# Shaping a nanobody against a pterin dehydratase

The target is a putative pterin-4-alpha-carbinolamine dehydratase from Gammaproteobacteria. The nanobody is modelled against a largely helical site that mixes aromatic, polar and acidic side chains. All structures and binding effects here are computed, not measured, and may be mistaken.

Target sequence: MESLSTDNIASQLNQHPEWRTESGQLARDIQFPDFTAAWRFMNYVADVAEQQDHHPNWYNVYGTVQIRLSTHDANGLTDRDFKLAASIDHYLSNEEYANLPPTPFNG

Starting nanobody: QLQLVESGGGLVQPGGSLRLSCAASGFIEDVVYMAWVRQPHGKGLEYIAQISVIGGRTQYSDSVKGRFTISRDNAKNTLYLQMNSLKPEDTAMYYCAKSDIPGPGYYDYKGQGTQVTVSS

A model of the two together, with the target as the first chain:
Amino acid sequence: MESLSTDNIASQLNQHPEWRTESGQLARDIQFPDFTAAWRFMNYVADVAEQQDHHPNWYNVYGTVQIRLSTHDANGLTDRDFKLAASIDHYLSNEEYANLPPTPFNG
Amino acid sequence: QLQLVESGGGLVQPGGSLRLSCAASGFIEDVVYMAWVRQPHGKGLEYIAQISVIGGRTQYSDSVKGRFTISRDNAKNTLYLQMNSLKPEDTAMYYCAKSDIPGPGYYDYKGQGTQVTVSS
């Protein structure tokens, strides 16, 4: 699998303004108000990662979640990285749900 | 386009069991979650059980946890709700729903639903 060109990466990043490149990876850092909110988000990401068969490199402490995306087989970034980023953006752009109090169903 | 058809409802005595089915046909590419929701007469919707389509991760509301089991048969593209130890307060119209993210704003309720009545 071949990685995306520098020009293609730049073009796609313009459509994903919350993401940056860092050490050859797509990076986004998210701060949640508490662990319950972070855990709900991480469970969503886990579910979409399984659906796409593409998984993040990520770190969590309490409400902090740091996400790094890359395609190891390509030694770089591919469309798969941007697809997962788009799913993450979709969840986070819905302020009605990203900031709701915990419920038994969303967690 | 995706079609969802619920079945399996009926009249049952307290303590009884029912198994609801939701037959899904059509395009499911963007569906990440399927769920059962219910609406008691004159009340709002209650989300009761959710399953991720891939991976089979389940979540339940406290009102049904331990009594109801959501499951999916991938070969038949059918969602199930096994309801045990039924109570009068489980009486409601039950709907099958789908979504690409969790939460009430994104669930799509397309069917007519199936009525469950728990009564002596």
């Amino acid at each position: 699998m071949e990685s995306l060109s520098t020009d293609n990466i730049a073009s796609q990043l313009n459509q994903h303004p919350e993401w940056r490149t860092e050490s050859g990876q797509l990076a986004r850092d998210i701060q949640f108000p508490d662990f319950t909110a972070a855990w709900r988000f991480m469970n969503y990401v886990a579910d979409v990662a399984e659906q796409q068969d593409h998984h993040p490199n990520w770190y969590n402490v309490y409400g902090t979640v740091q996400i790094r995306l890359s395609t190891h087989d390509a030694n770089g970034l591919t469309d798969r990285d941007f697809k997962l980023a788009a799913s993450i953006d979709h969840y986070l752009s819905n302020e009605e749900y990203a900031n709701l109090p915990p419920t038994p169903f969303n967690g | 386009q995706l079609q969802l058809v619920e079945s399996g409802g009926g009249l049952v005595q307290p303590g009884g069991s029912l198994r609801l089915s939701c037959a899904a046909s059509g395009f499911i590419e963007d569906v990440v979650y399927m769920a059962w929701v219910r609406q008691p007469h004159g009340k709002g919707l209650e989300y009761i059980a959710q399953i991720s389509v891939i991976g089979g991760r389940t979540q339940y509301s406290d009102s049904v946890k331990g009594r109801f089991t959501i499951s999916r048969d991938n070969a038949k593209n059918t969602l199930y709700l096994q309801m045990n130890s039924l109570k009068p307060e489980d009486t409601a119209m039950y709907y099958c729903a789908k979504s690409d993210i969790p939460g009430p704003g994104y669930y799509d309720y397309k069917g007519q639903g199936t009525q469950v009545t728990v009564s002596s």

Numbering runs sequentially along each chain, not by an antibody scheme. Every swap is made in the incumbent, the best nanobody so far.

## Across the two helices

What happens with phenylalanine in place of Asp100 and asparagine in place of Tyr106?

Prediction: The pair is expected to reduce affinity. In the incumbent, Asp100 and Tyr106 hydrogen-bond to target His90 and Asn94, respectively. The variant cannot be placed reliably, so loss of those bonds is only a possible cause.

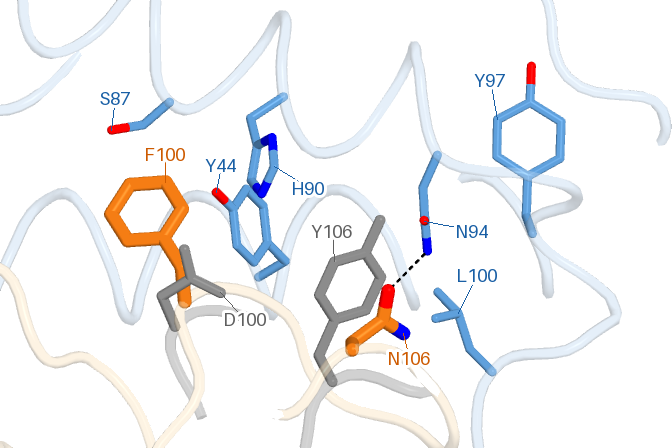
Binder Phe100 and Asn106 (orange) replace Asp100 and Tyr106 (gray) near target His90, Asn94 and Tyr97 (blue). Each close-up shows one of several predicted models, with close polar atoms joined by dashes; only those that persist from model to model count as bonds in the text.

What about isoleucine in place of Val32 and valine in place of Ile101?

Prediction: These swaps are expected to reduce affinity. Binder Val32 rests against target Val48, and Ile101 against target Tyr44 and His90. The new pose is uncertain, but either spot may be sensitive to side-chain size.

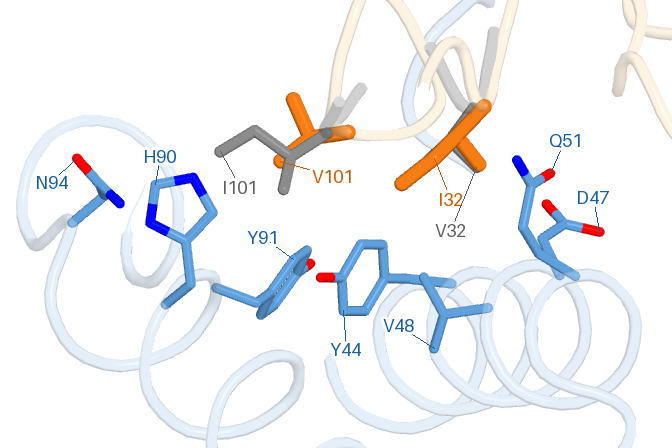
Binder Ile32 and Val101, overlaid on the earlier pose, near target Tyr44, Val48 and His90.

How does glutamine in place of Tyr33 fare alongside valine in place of Ile54?

Prediction: Reduced affinity is expected. Binder Tyr33 touches target Tyr44 and hydrogen-bonds to target Asp47, while Ile54 meets target Glu50 and Gln51. No dependable pose emerges, though glutamine plausibly cannot reproduce the ring's packing.

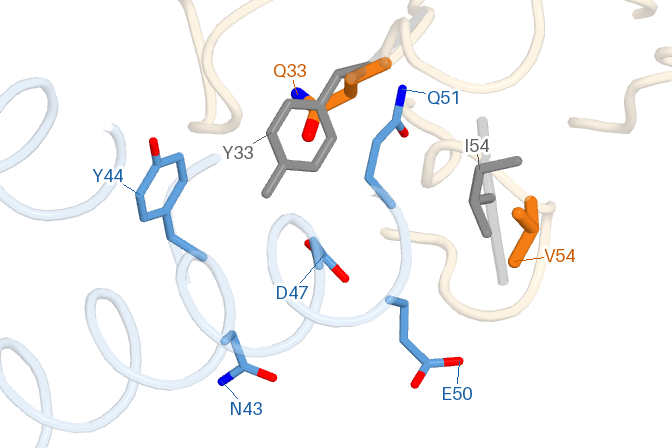
Binder Gln33 and Val54, overlaid on the earlier pose, near target Tyr44, Asp47 and Glu50.

What follows from arginine in place of Ser52 and phenylalanine in place of Tyr107?

Prediction: Together they are expected to reduce affinity. Binder Ser52 lies against target Asp47, whereas Tyr107 has no steady partner. Arginine may be too bulky despite its complementary charge, but the variant's placement is unresolved.

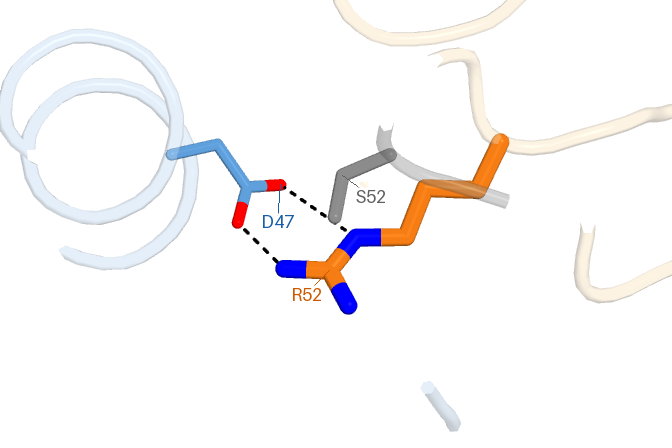
Arginine in place of binder Ser52, beside target Asp47.

## Around target Tyr44 and Val48

What does leucine in place of Ile101 do?

Prediction: It is expected to enhance affinity greatly, and this variant becomes the incumbent. Leucine keeps the contacts with target Tyr44 and His90 and adds target Tyr91. The two side chains are isomers, so the gain probably comes from shape: branching farther from the backbone may fit better among these rings.

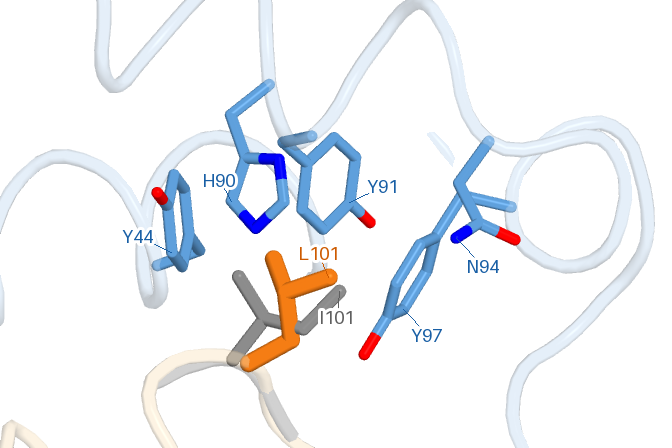
Leucine in place of binder Ile101, among target Tyr44, His90 and Tyr91.

And leucine in place of Tyr33?

Prediction: This swap is expected to reduce affinity sharply. It removes both the ring that meets target Tyr44 and the hydroxyl available to target Asp47. Without a trustworthy pose, it is unclear which matters more.

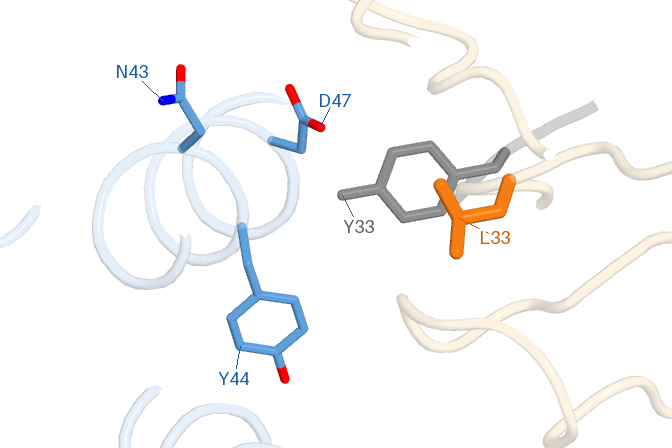
Leucine in place of binder Tyr33, near target Tyr44 and Asp47.

What comes of lysine in place of Leu101 and tryptophan in place of Pro104?

Prediction: A large reduction in affinity is expected. Binder Leu101 sits among the target's aromatic rings, where burying a charge could be costly. Pro104 has no steady target contact but may shape the binder's loop. The variant's binding geometry is uncertain.

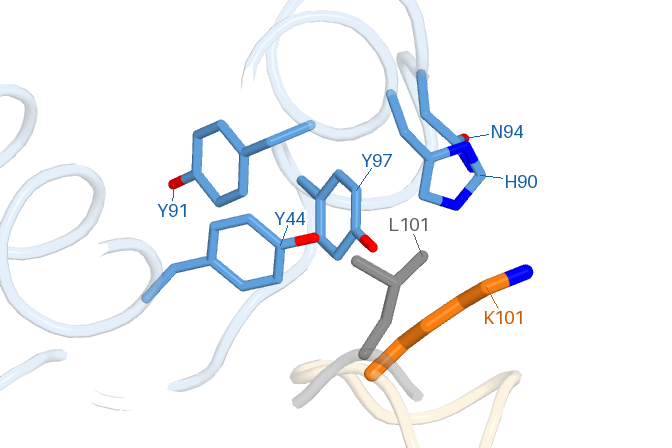
Lysine in place of binder Leu101, near target Tyr44, His90 and Tyr91.

How about tyrosine in place of Val32 with isoleucine in place of Tyr107?

Prediction: The combination is expected to reduce affinity greatly. Binder Tyr107 only grazes target Phe105, while Val32 sits against target Val48, where a ring might be crowded. No reliable pose is available to check that idea.

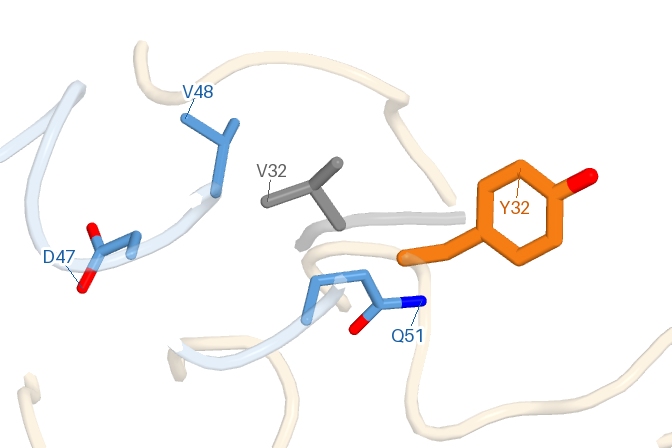
Tyrosine in place of binder Val32, overlaid on the earlier pose, near target Val48 and Gln51.

## Beside target Glu50 and Gln51

What is the effect of valine in place of Ile54 and alanine in place of Tyr107?

Prediction: They are expected to enhance affinity, and both pass into the incumbent. Val54 retains the contacts with target Glu50 and Gln51. Ala107 gives up a faint touch on target Phe105, which binder Ser61 now meets. These contacts do not clearly explain the gain, but it suggests that Gln33 was the liability when paired with Val54 earlier.

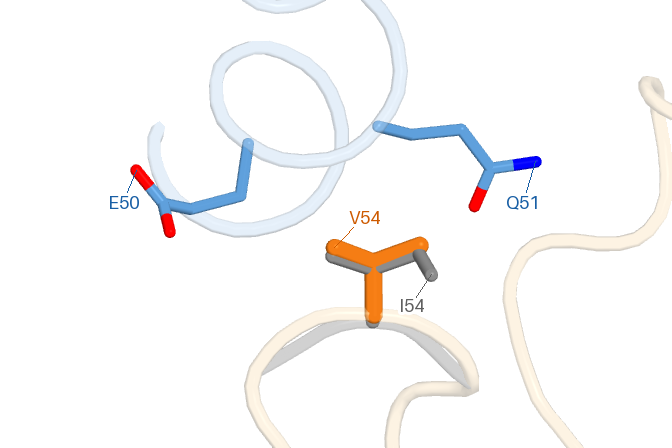
Valine in place of binder Ile54, beside target Glu50 and Gln51.

What happens with alanine in place of Val54 and leucine in place of Gly55?

Prediction: Enhanced affinity is expected, making this the new incumbent. Ala54 still touches target Glu50 and Gln51, and Leu55 reaches target Ala46 and Glu50, where glycine had no stable contact. The pose shifts: binder Ser52 gains a hydrogen bond to target Asp47, while contacts with target Phe105 and Glu96 are lost. The added packing and bond may outweigh those losses, though neither swap is tested alone.

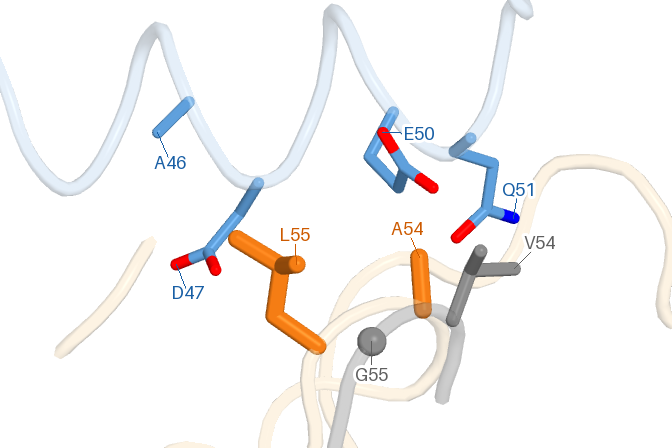
Binder Ala54 and Leu55 replace valine and glycine near target Ala46, Glu50 and Gln51.

What about asparagine in place of Val31 and leucine in place of Pro102?

Prediction: These swaps are expected to reduce affinity steeply. The backbone of binder Val31 hydrogen-bonds to target Gln51, and Pro102 nestles against target Tyr44 and Tyr91. Losing proline could loosen the loop carrying Leu101, although the variant has no convincing pose.

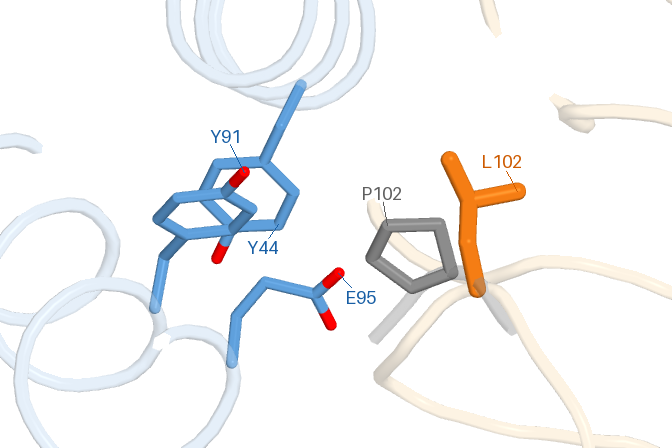
Leucine in place of binder Pro102, overlaid on the earlier pose, near target Tyr44 and Tyr91.

How does tyrosine in place of Leu55 fare with serine in place of Arg57?

Prediction: Much reduced affinity is expected. Tyr55 keeps target Glu50 but loses target Ala46. Binder Arg57 touches target Asn43 and forms a salt bridge with target Asp47, which serine merely brushes. Gains at target Phe105 and Asn94 apparently cannot compensate.

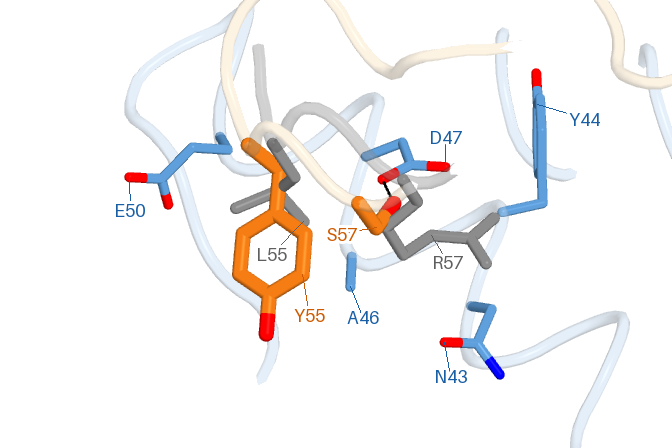
Binder Tyr55 and Ser57 replace leucine and arginine near target Asn43, Ala46, Asp47 and Glu50.

## Around target His90 and Asp47

What follows from tyrosine in place of Leu101 and phenylalanine in place of Tyr106?

Prediction: The pair is expected to reduce affinity greatly. The incumbent's Leu101 contacts target Tyr44, His90, Tyr91 and Asn94. Tyr101 hydrogen-bonds to His90 but leaves Tyr44 and Tyr91, and binder Asp100 loses its own bond to His90. Phe106 lies against target Asn94, Glu96 and Tyr97, where Tyr106 only skimmed Asn94, but this seems insufficient.

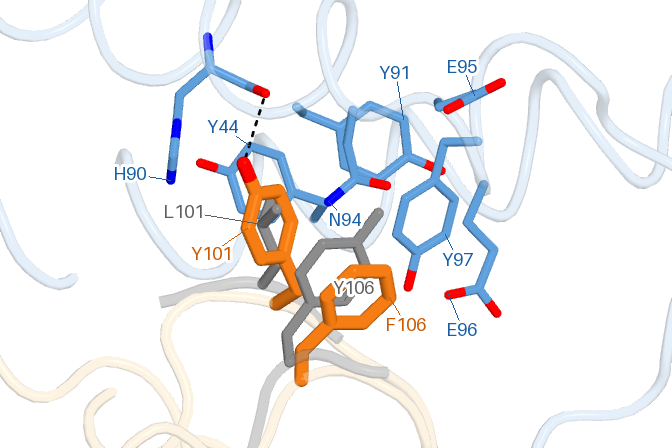
Binder Tyr101 and Phe106 replace leucine and tyrosine near target His90, Asn94 and Tyr97.

And methionine in place of Asp100 with tyrosine in place of Leu101?

Prediction: Here too, a large reduction in affinity is expected. Met100 trades the hydrogen bond to target His90 for a glancing contact with target Tyr44. In the shifted pose, neither binder Tyr101 nor Pro102 reaches target Tyr91, and binder Tyr33 leaves Tyr44. Those losses probably outweigh a new bond from binder Tyr106 to target Asn94.

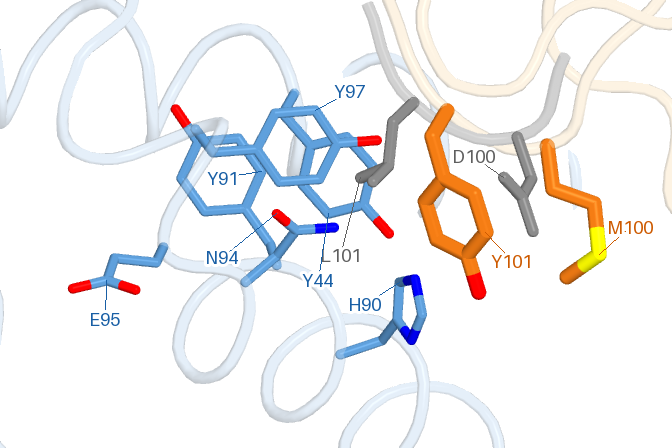
Binder Met100 and Tyr101 replace aspartate and leucine near target Tyr44, His90 and Tyr91.

What comes of phenylalanine in place of Tyr33 and isoleucine in place of Ala54?

Prediction: They are expected to reduce affinity sharply. Both positions keep their packing partners, but phenylalanine lacks the hydroxyl to bond with target Asp47, and binder Val31 loses its backbone bond to target Gln51. The missing bonds are a likely cause, though extra bulk at position 54 may contribute.

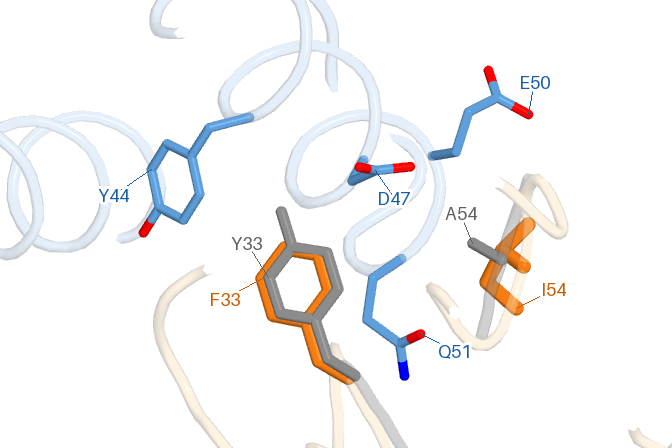
Binder Phe33 and Ile54 replace tyrosine and alanine near target Tyr44, Asp47, Glu50 and Gln51.

What does tyrosine in place of Leu101 do alone?

Prediction: By itself it is expected to reduce affinity greatly. The pose shifts, position 101 loses target Tyr44 and Tyr91, and Tyr101 takes over from binder Asp100 in bonding to target His90. New hydrogen bonds seem a poor exchange for leucine's fit, which could also account for both paired trials containing this swap.

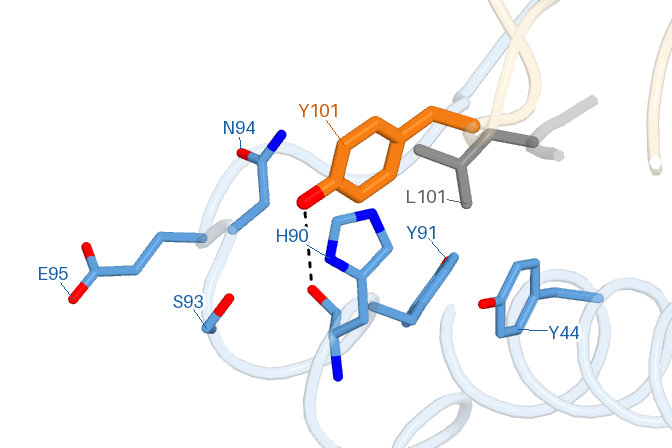
Tyrosine in place of binder Leu101, near target Tyr44, His90 and Tyr91.

## The whole interface

The best design overall carries alanine in place of Ile54, leucine in place of Gly55, leucine in place of Ile101 and alanine in place of Tyr107. Together these are expected to enhance affinity greatly over the start, and the modelled interface is confident.

Final nanobody: QLQLVESGGGLVQPGGSLRLSCAASGFIEDVVYMAWVRQPHGKGLEYIAQISVALGRTQYSDSVKGRFTISRDNAKNTLYLQMNSLKPEDTAMYYCAKSDLPGPGYADYKGQGTQVTVSS

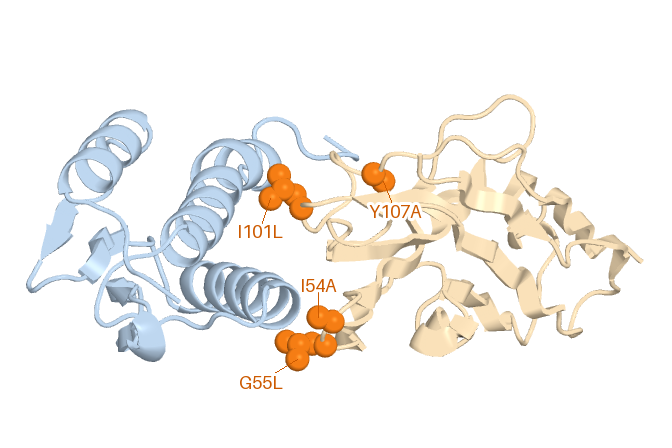
The final complex, with the target pale blue, the binder pale orange and side chains that differ from the start as orange spheres.

At the target's aromatic patch of Tyr44, His90 and Tyr91, the predictions favor leucine at binder position 101, flanked by Asp100 as a hydrogen-bond partner and Pro102 for packing. Around target Asp47, they favor a polar network of binder Tyr33, Ser52 and positively charged Arg57. Farther along that helix, they favor compact binder Val32 and small Ala54 beside hydrophobic Leu55. Only positions 33 and 101 are tested singly, so the other preferences are less certain.

The predictions argue against tyrosine at binder position 101, and probably against charged or beta-branched side chains there. They also discourage removing the binder's Tyr33 hydroxyl or Arg57 salt bridge, and trading central packing for contacts at the rim.